# Side-chain swaps in a nanobody against adenylate cyclase Cya3

The target was adenylate cyclase Cya3 from Roseobacteraceae, possibly a single domain of it: MGWLEVYADRPAEAFGHFEHAMRLSPLDPMNFNNLVGMASAHQISGGYGASADLFLRALMERPSAFWIHRNLAPALLAAGRIDEAEVSKAALLKAYPDMTIRRYKEAMVFSPQALEGFSVYLRKLGIPEE

The starting nanobody, numbered sequentially along its chain, was: QVQLVESGGGLVQAGDSLRLSCAASGRTDSISLMGWFRQAPGKERERVASIFLSSGSTDYADSVKGRFTISRDNAKRTLYLQMNTLKPEDTAVYYCAALGSDLKLYWGQGTQVTVSS

Structure prediction before any mutation:
Amino acid sequence: MGWLEVYADRPAEAFGHFEHAMRLSPLDPMNFNNLVGMASAHQISGGYGASADLFLRALMERPSAFWIHRNLAPALLAAGRIDEAEVSKAALLKAYPDMTIRRYKEAMVFSPQALEGFSVYLRKLGIPEE
Amino acid sequence: QVQLVESGGGLVQAGDSLRLSCAASGRTDSISLMGWFRQAPGKERERVASIFLSSGSTDYADSVKGRFTISRDNAKRTLYLQMNTLKPEDTAVYYCAALGSDLKLYWGQGTQVTVSS
Repeated sequence: MGWLEVYADRPAEAFGHFEHAMRLSPLDPMNFNNLVGMASAHQISGGYGASADLFLRALMERPSAFWIHRNLAPALLAAGRIDEAEVSKAALLKAYPDMTIRRYKEAMVFSPQALEGFSVYLRKLGIPEE
Repeated sequence: QVQLVESGGGLVQAGDSLRLSCAASGRTDSISLMGWFRQAPGKERERVASIFLSSGSTDYADSVKGRFTISRDNAKRTLYLQMNTLKPEDTAVYYCAALGSDLKLYWGQGTQVTVSS
């Protein structure tokens, strides 16, 4: 559904599916997953401010979801929120001390084009290639 | 380094209104996102509303849309939740939450709202 469109680089279709799913099941525990999906769709489409905000709302809902920092850190930097991006990077490396760009791309299921776009900002944050 | 104190809870009848307040103190200039959560007895805590302090962008759970309004007074460092047309299912402990730029989550002590039918 919405996640399939994110993985296929079709964010406009994904937005409709996530919004519809949240409307139909407002108390559904999947609301966290829909927030992350919408944030990811914004990130692919270059809406870095909206993406970062949605990831922050998801993190407020589930603070132990440390894996969010893999996307939040680059989204914050791309949105020009440099100090927040550095804090998010620190949280990322605390949870995943061996993180590299290669491991990031291997762990994520986004398209190669989307992953390379995200990786530009991870490199700017100082995440090593290998 | 952020302290949150809620007030304004109470016992009301269905259809009534209440306004909750959350006073923030400490390092409040680093807060980016604030929100209201609630937890009914025997249920998991759920999001009610949230607001980004810089943009004013708001978000609401569908169960409260059109009835509840989140707002803030940055000069007084206070977050509000205006709750109109209250229903018995709104009965819960309401918590104020803040996410700092340090990505640390701060909680208030909670305030009880009870809506009788």

All structures and binding effects described here were predicted by computation, and none was measured.

## S to Y at position 50, A to I at position 98

Swapping S to Y at position 50 in CDR2 and A to I at position 98 in CDR3 lowered predicted affinity. Y50 traded serine's hydrogen bond with target R57 for one with E61 and lay against R57, M60 and E61, while position 98 stayed marginal. Binder D59 and L105 lost contacts, perhaps displaced by the added bulk. The starting design remained the template, the best design so far.

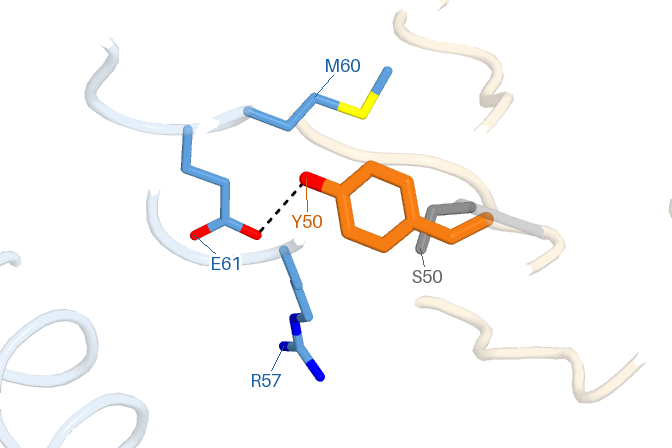
S to Y at position 50, with the old side chain gray, the new one orange, and target R57, M60 and E61 blue. Dashes in these pictures mark polar contacts in a single prediction; only those that persist from model to model count as bonds in the text.

## S to D at position 50

The mutant with S to D at position 50 came out ahead in the prediction. The hydrogen bond to target R57 became a salt bridge, suggesting that this arginine preferred a charged partner. Binder F37 also reached target E61, and binder D62 reached target R23. D50 entered the template.

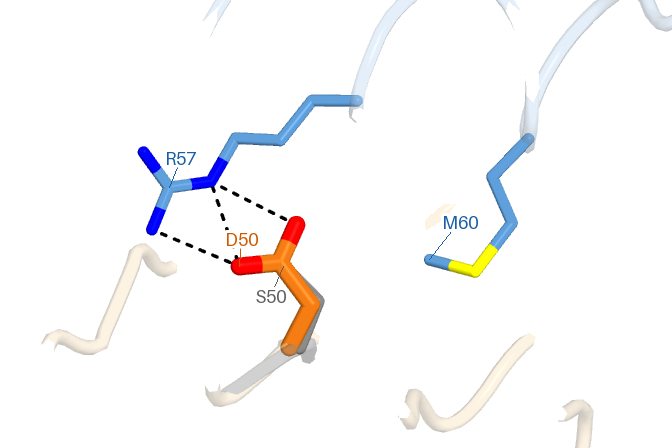
S to D at position 50, beside target R57 and M60.

## L to F at position 33, T to H at position 58

With L to F at position 33 in CDR1 and T to H at position 58 in CDR2, the modelled interface deteriorated sharply. L33 had nestled among target L56, R57 and M60, whereas F33 kept only M60. The binder shifted and its F37 lost contact. Position 58 remained peripheral, so the rigid ring was the likelier cause.

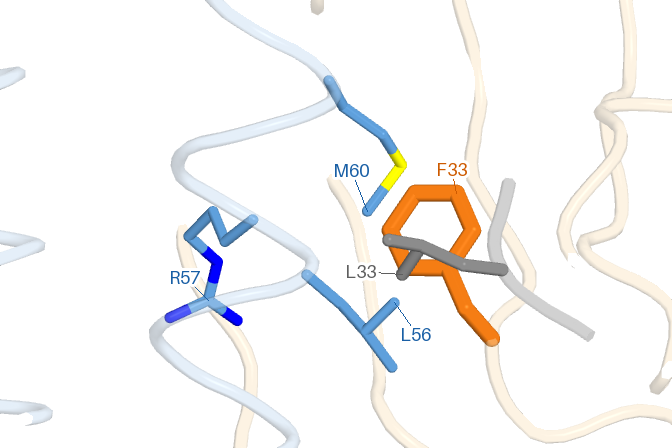
L to F at position 33, with target L56, R57 and M60.

## S to D at position 57, L to H at position 103

Combining S to D at position 57 in CDR2 with L to H at position 103 in CDR3 was predicted to weaken binding. Binder D57 gained a salt bridge to target R57 but approached the negative D53. H103 retained leucine's contacts with target V87 and S88 and added H69. Either charge repulsion or a more polar group against V87 could have outweighed the gains.

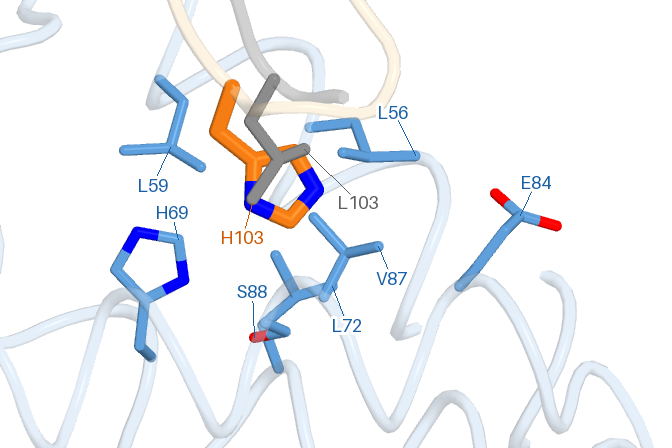
L to H at position 103, near target H69, V87 and S88.

## G to I at position 35, L to I at position 99

Predicted affinity was far lower after swapping G to I at position 35 in CDR1 and L to I at position 99 in CDR3. G35 had grazed target M60, and L99 had rested on target L56. The mutant could not be placed reliably, so crowding by the β-branched side chains was only a guess.

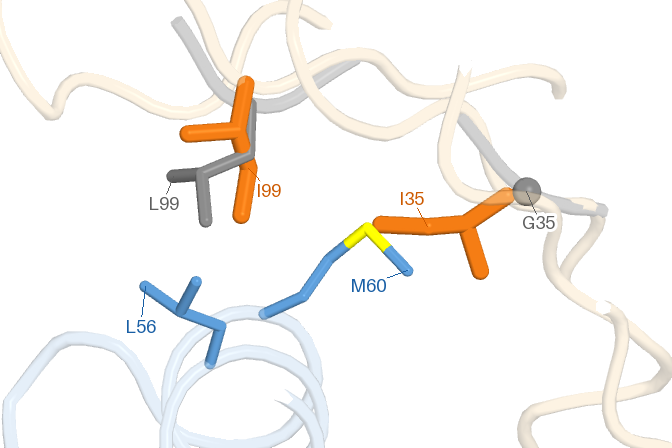
G to I at position 35 and L to I at position 99, overlaid on the template's pose with target L56 and M60.

## D to V at position 102

The single CDR3 swap of D to V at position 102 came out behind in the prediction. Both side chains only brushed target V87, and binder L103 gained a contact with target H69. The contacts did not explain the loss.

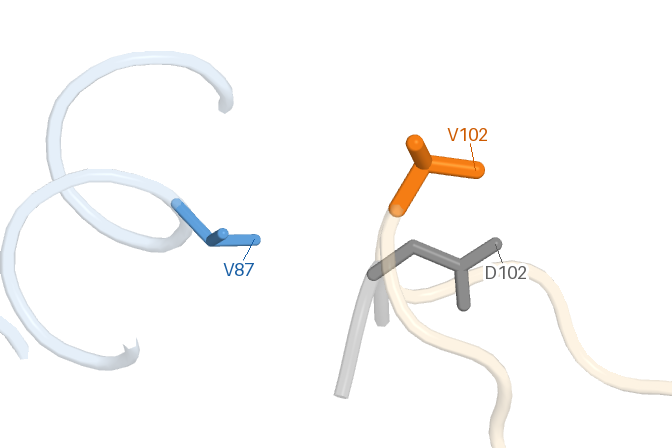
D to V at position 102, beside target V87.

## S to Q at position 32, G to T at position 100

With S to Q at position 32 in CDR1 and G to T at position 100 in CDR3, the modelled interaction got stronger. Neither original residue had a stable target contact. The longer Q32 just reached target L56, R81 and E84, while T100 stayed clear. Extra reach or a stiffer loop might have helped, and both swaps joined the template.

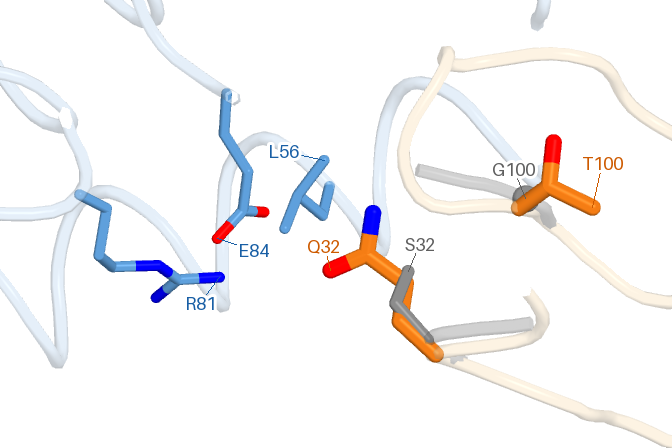
S to Q at position 32 and G to T at position 100, with target L56, R81 and E84.

## L to D at position 99, L to S at position 103

Swapping L to D at position 99 and L to S at position 103 was predicted to weaken binding greatly. The leucines had covered target L56, V87 and S88, and no dependable arrangement emerged without them. Short polar side chains were probably poor partners for this largely hydrophobic surface.

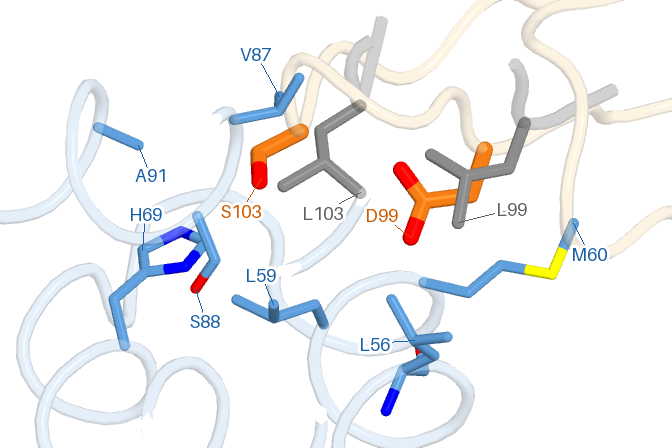
L to D at position 99 and L to S at position 103, near target L56, M60, V87 and S88.

## G to K at position 35

The mutant carrying G to K at position 35 fell far behind in the prediction. Lysine pressed against target M60 and formed a salt bridge with E61, but binder F37 lost M60 and binder D59 lost target R57. A long side chain here apparently disrupted packing worth more than the new charge pair.

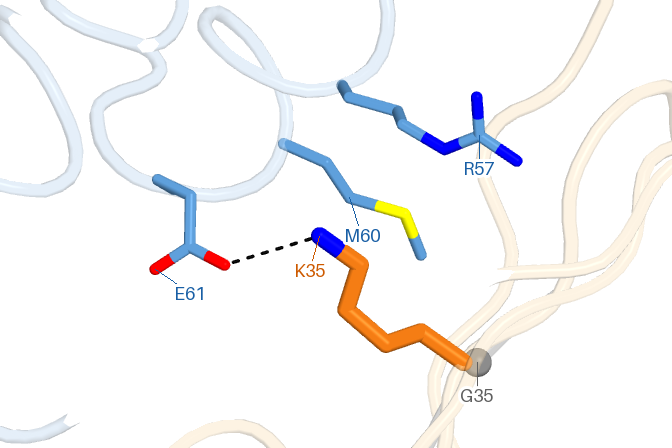
G to K at position 35, with target R57, M60 and E61.

## L to F at position 33, D to R at position 102

Pairing L to F at position 33 with D to R at position 102 gave much lower predicted affinity. The complex was too uncertain for its contacts to be read. Both F33 mutants had now fared badly, which pointed to the loss of leucine's fit against target L56, R57 and M60.

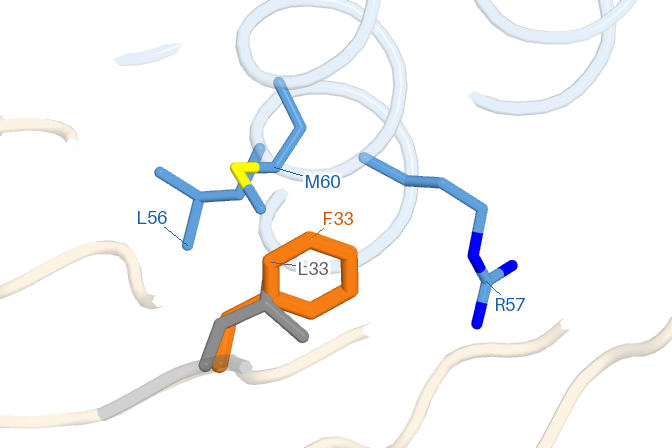
L to F at position 33, beside target L56, R57 and M60.

## L to W at position 33, A to Y at position 97

After swapping L to W at position 33 and A to Y at position 97 in CDR3, the modelled interaction became far weaker. No trustworthy pose was found. L33 had leaned on target M60 and A97 had skimmed it, so two large rings may have overfilled that space.

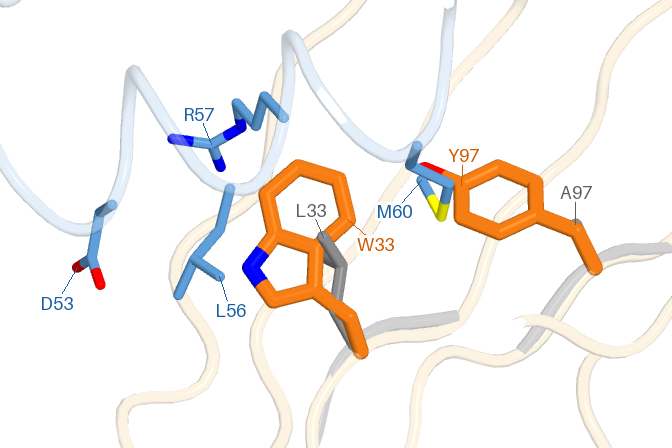
L to W at position 33 and A to Y at position 97, overlaid on the template's pose with target D53, L56, R57 and M60.

## D to S at position 50, D to R at position 102

Swapping D to S at position 50 and D to R at position 102 left predicted affinity about the same. The salt bridge to target R57 gave way to hydrogen bonds from binder S50 and S57, and binder R47 no longer sat near that like charge. R102 hardly reached target V87. Gains and losses may have cancelled, and the template kept D50 and D102.

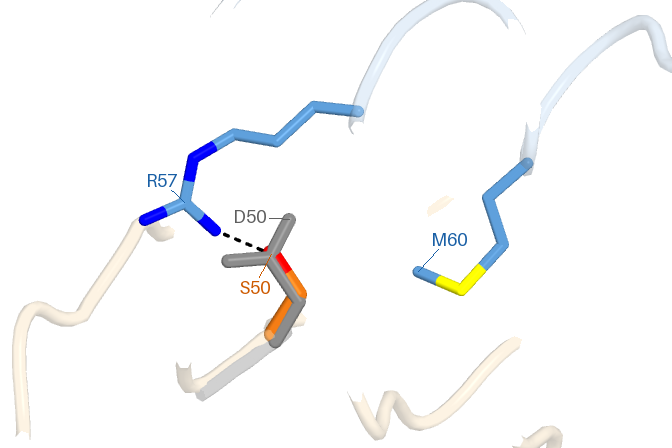
D to S at position 50, with target R57 and M60.

## A to S at position 97, L to T at position 103

The modelled interface deteriorated badly with A to S at position 97 and L to T at position 103. Position 97 still only skimmed target M60, but T103 met target L59 and H69 in place of V87 and S88. Losing leucine's hydrophobic reach seemed the more plausible cause.

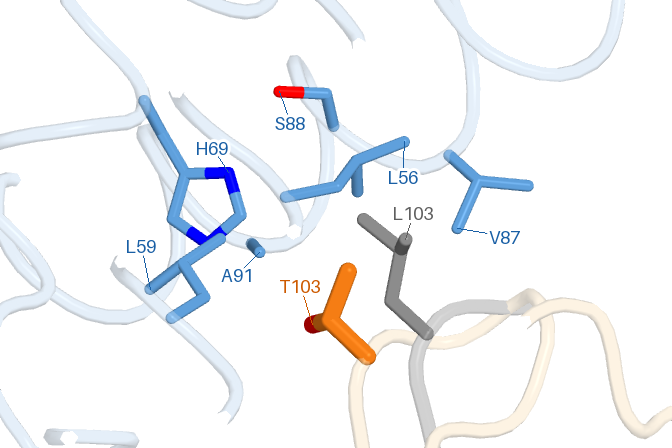
L to T at position 103, near target L59, H69, V87 and S88.

## S to D at position 57, T to Q at position 58

The mutant with S to D at position 57 and T to Q at position 58 finished roughly level in the prediction. Binder D57 again formed a salt bridge with target R57, while Q58 remained peripheral. The extra charge pair brought no evident benefit, and the template was unchanged.

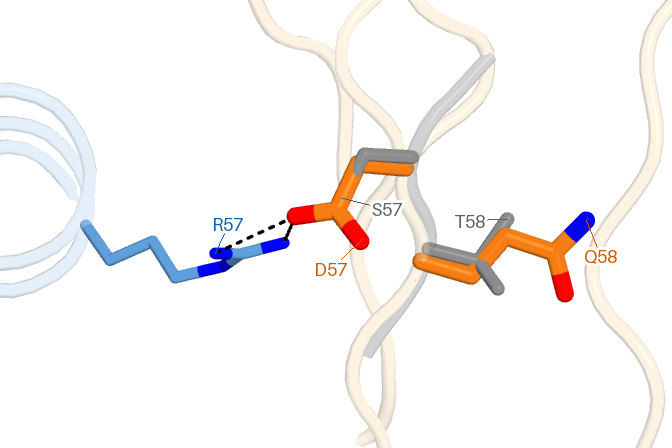
S to D at position 57 and T to Q at position 58, beside target R57.

## T to I at position 58, L to V at position 99

Predicted affinity dropped steeply with T to I at position 58 and L to V at position 99. Position 58 again made little contact. V99 touched target M60 instead of L56, and binder L33 lost target R57, suggesting that valine was too short to preserve the packing.

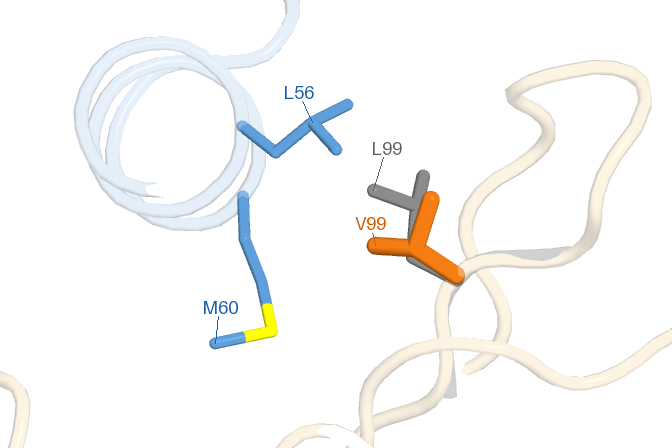
L to V at position 99, with target L56 and M60.

## D to F at position 29, D to R at position 102

Together, D to F at position 29 in CDR1 and D to R at position 102 were predicted to strengthen binding. Position 29 had no lasting target contact before or after. R102 settled against target V87, presumably through its long aliphatic stem, and binder S57 gained a backbone hydrogen bond to target R57. Neither swap was tested alone, and both were kept.

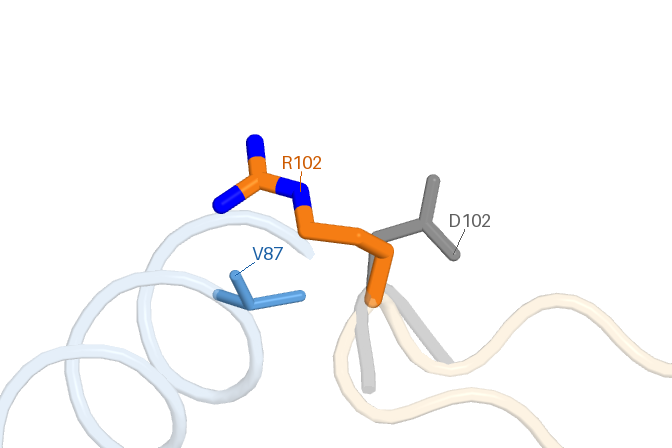
D to R at position 102, beside target V87.

## The final design and what the target wanted

The best design carried F29, Q32, D50, T100 and R102, and its predicted affinity was far higher than at the start: QVQLVESGGGLVQAGDSLRLSCAASGRTFSIQLMGWFRQAPGKERERVADIFLSSGSTDYADSVKGRFTISRDNAKRTLYLQMNTLKPEDTAVYYCAALTSRLKLYWGQGTQVTVSS

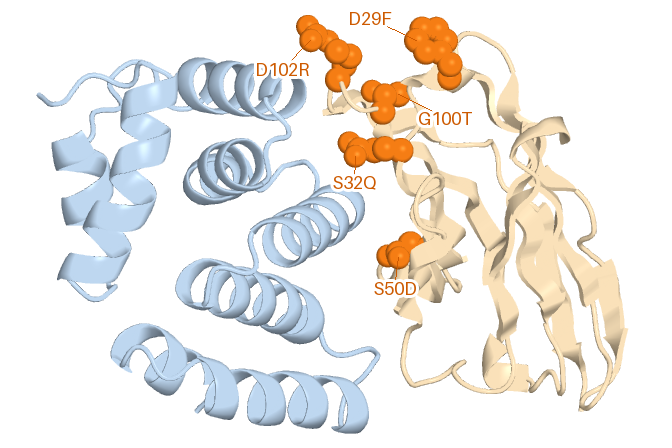
The final complex, with the target pale blue, the binder pale orange, and side chains that differ from the start as orange spheres.

The confidently modelled interface centred on the target's helical L56, R57, M60 and E61, covered by binder L33, F37, F52, L99 and L105. Binder D50 and R47 formed salt bridges with target R57 and E61, respectively. Alongside, binder Q32 hydrogen-bonded to target R81 and E84, while binder R102 and L103 covered target V87.

The predictions favored leucine at positions 33, 99 and 103, glycine at 35, and a small polar residue, preferably aspartate, at 50. They also favored long polar side chains at 32 and 102, though that evidence, like the evidence for the leucines, came from paired swaps. They argued against aromatic rings at 33, bulk at 35, polar or β-branched replacements at 99 and 103, and salt bridges bought at the expense of hydrophobic packing.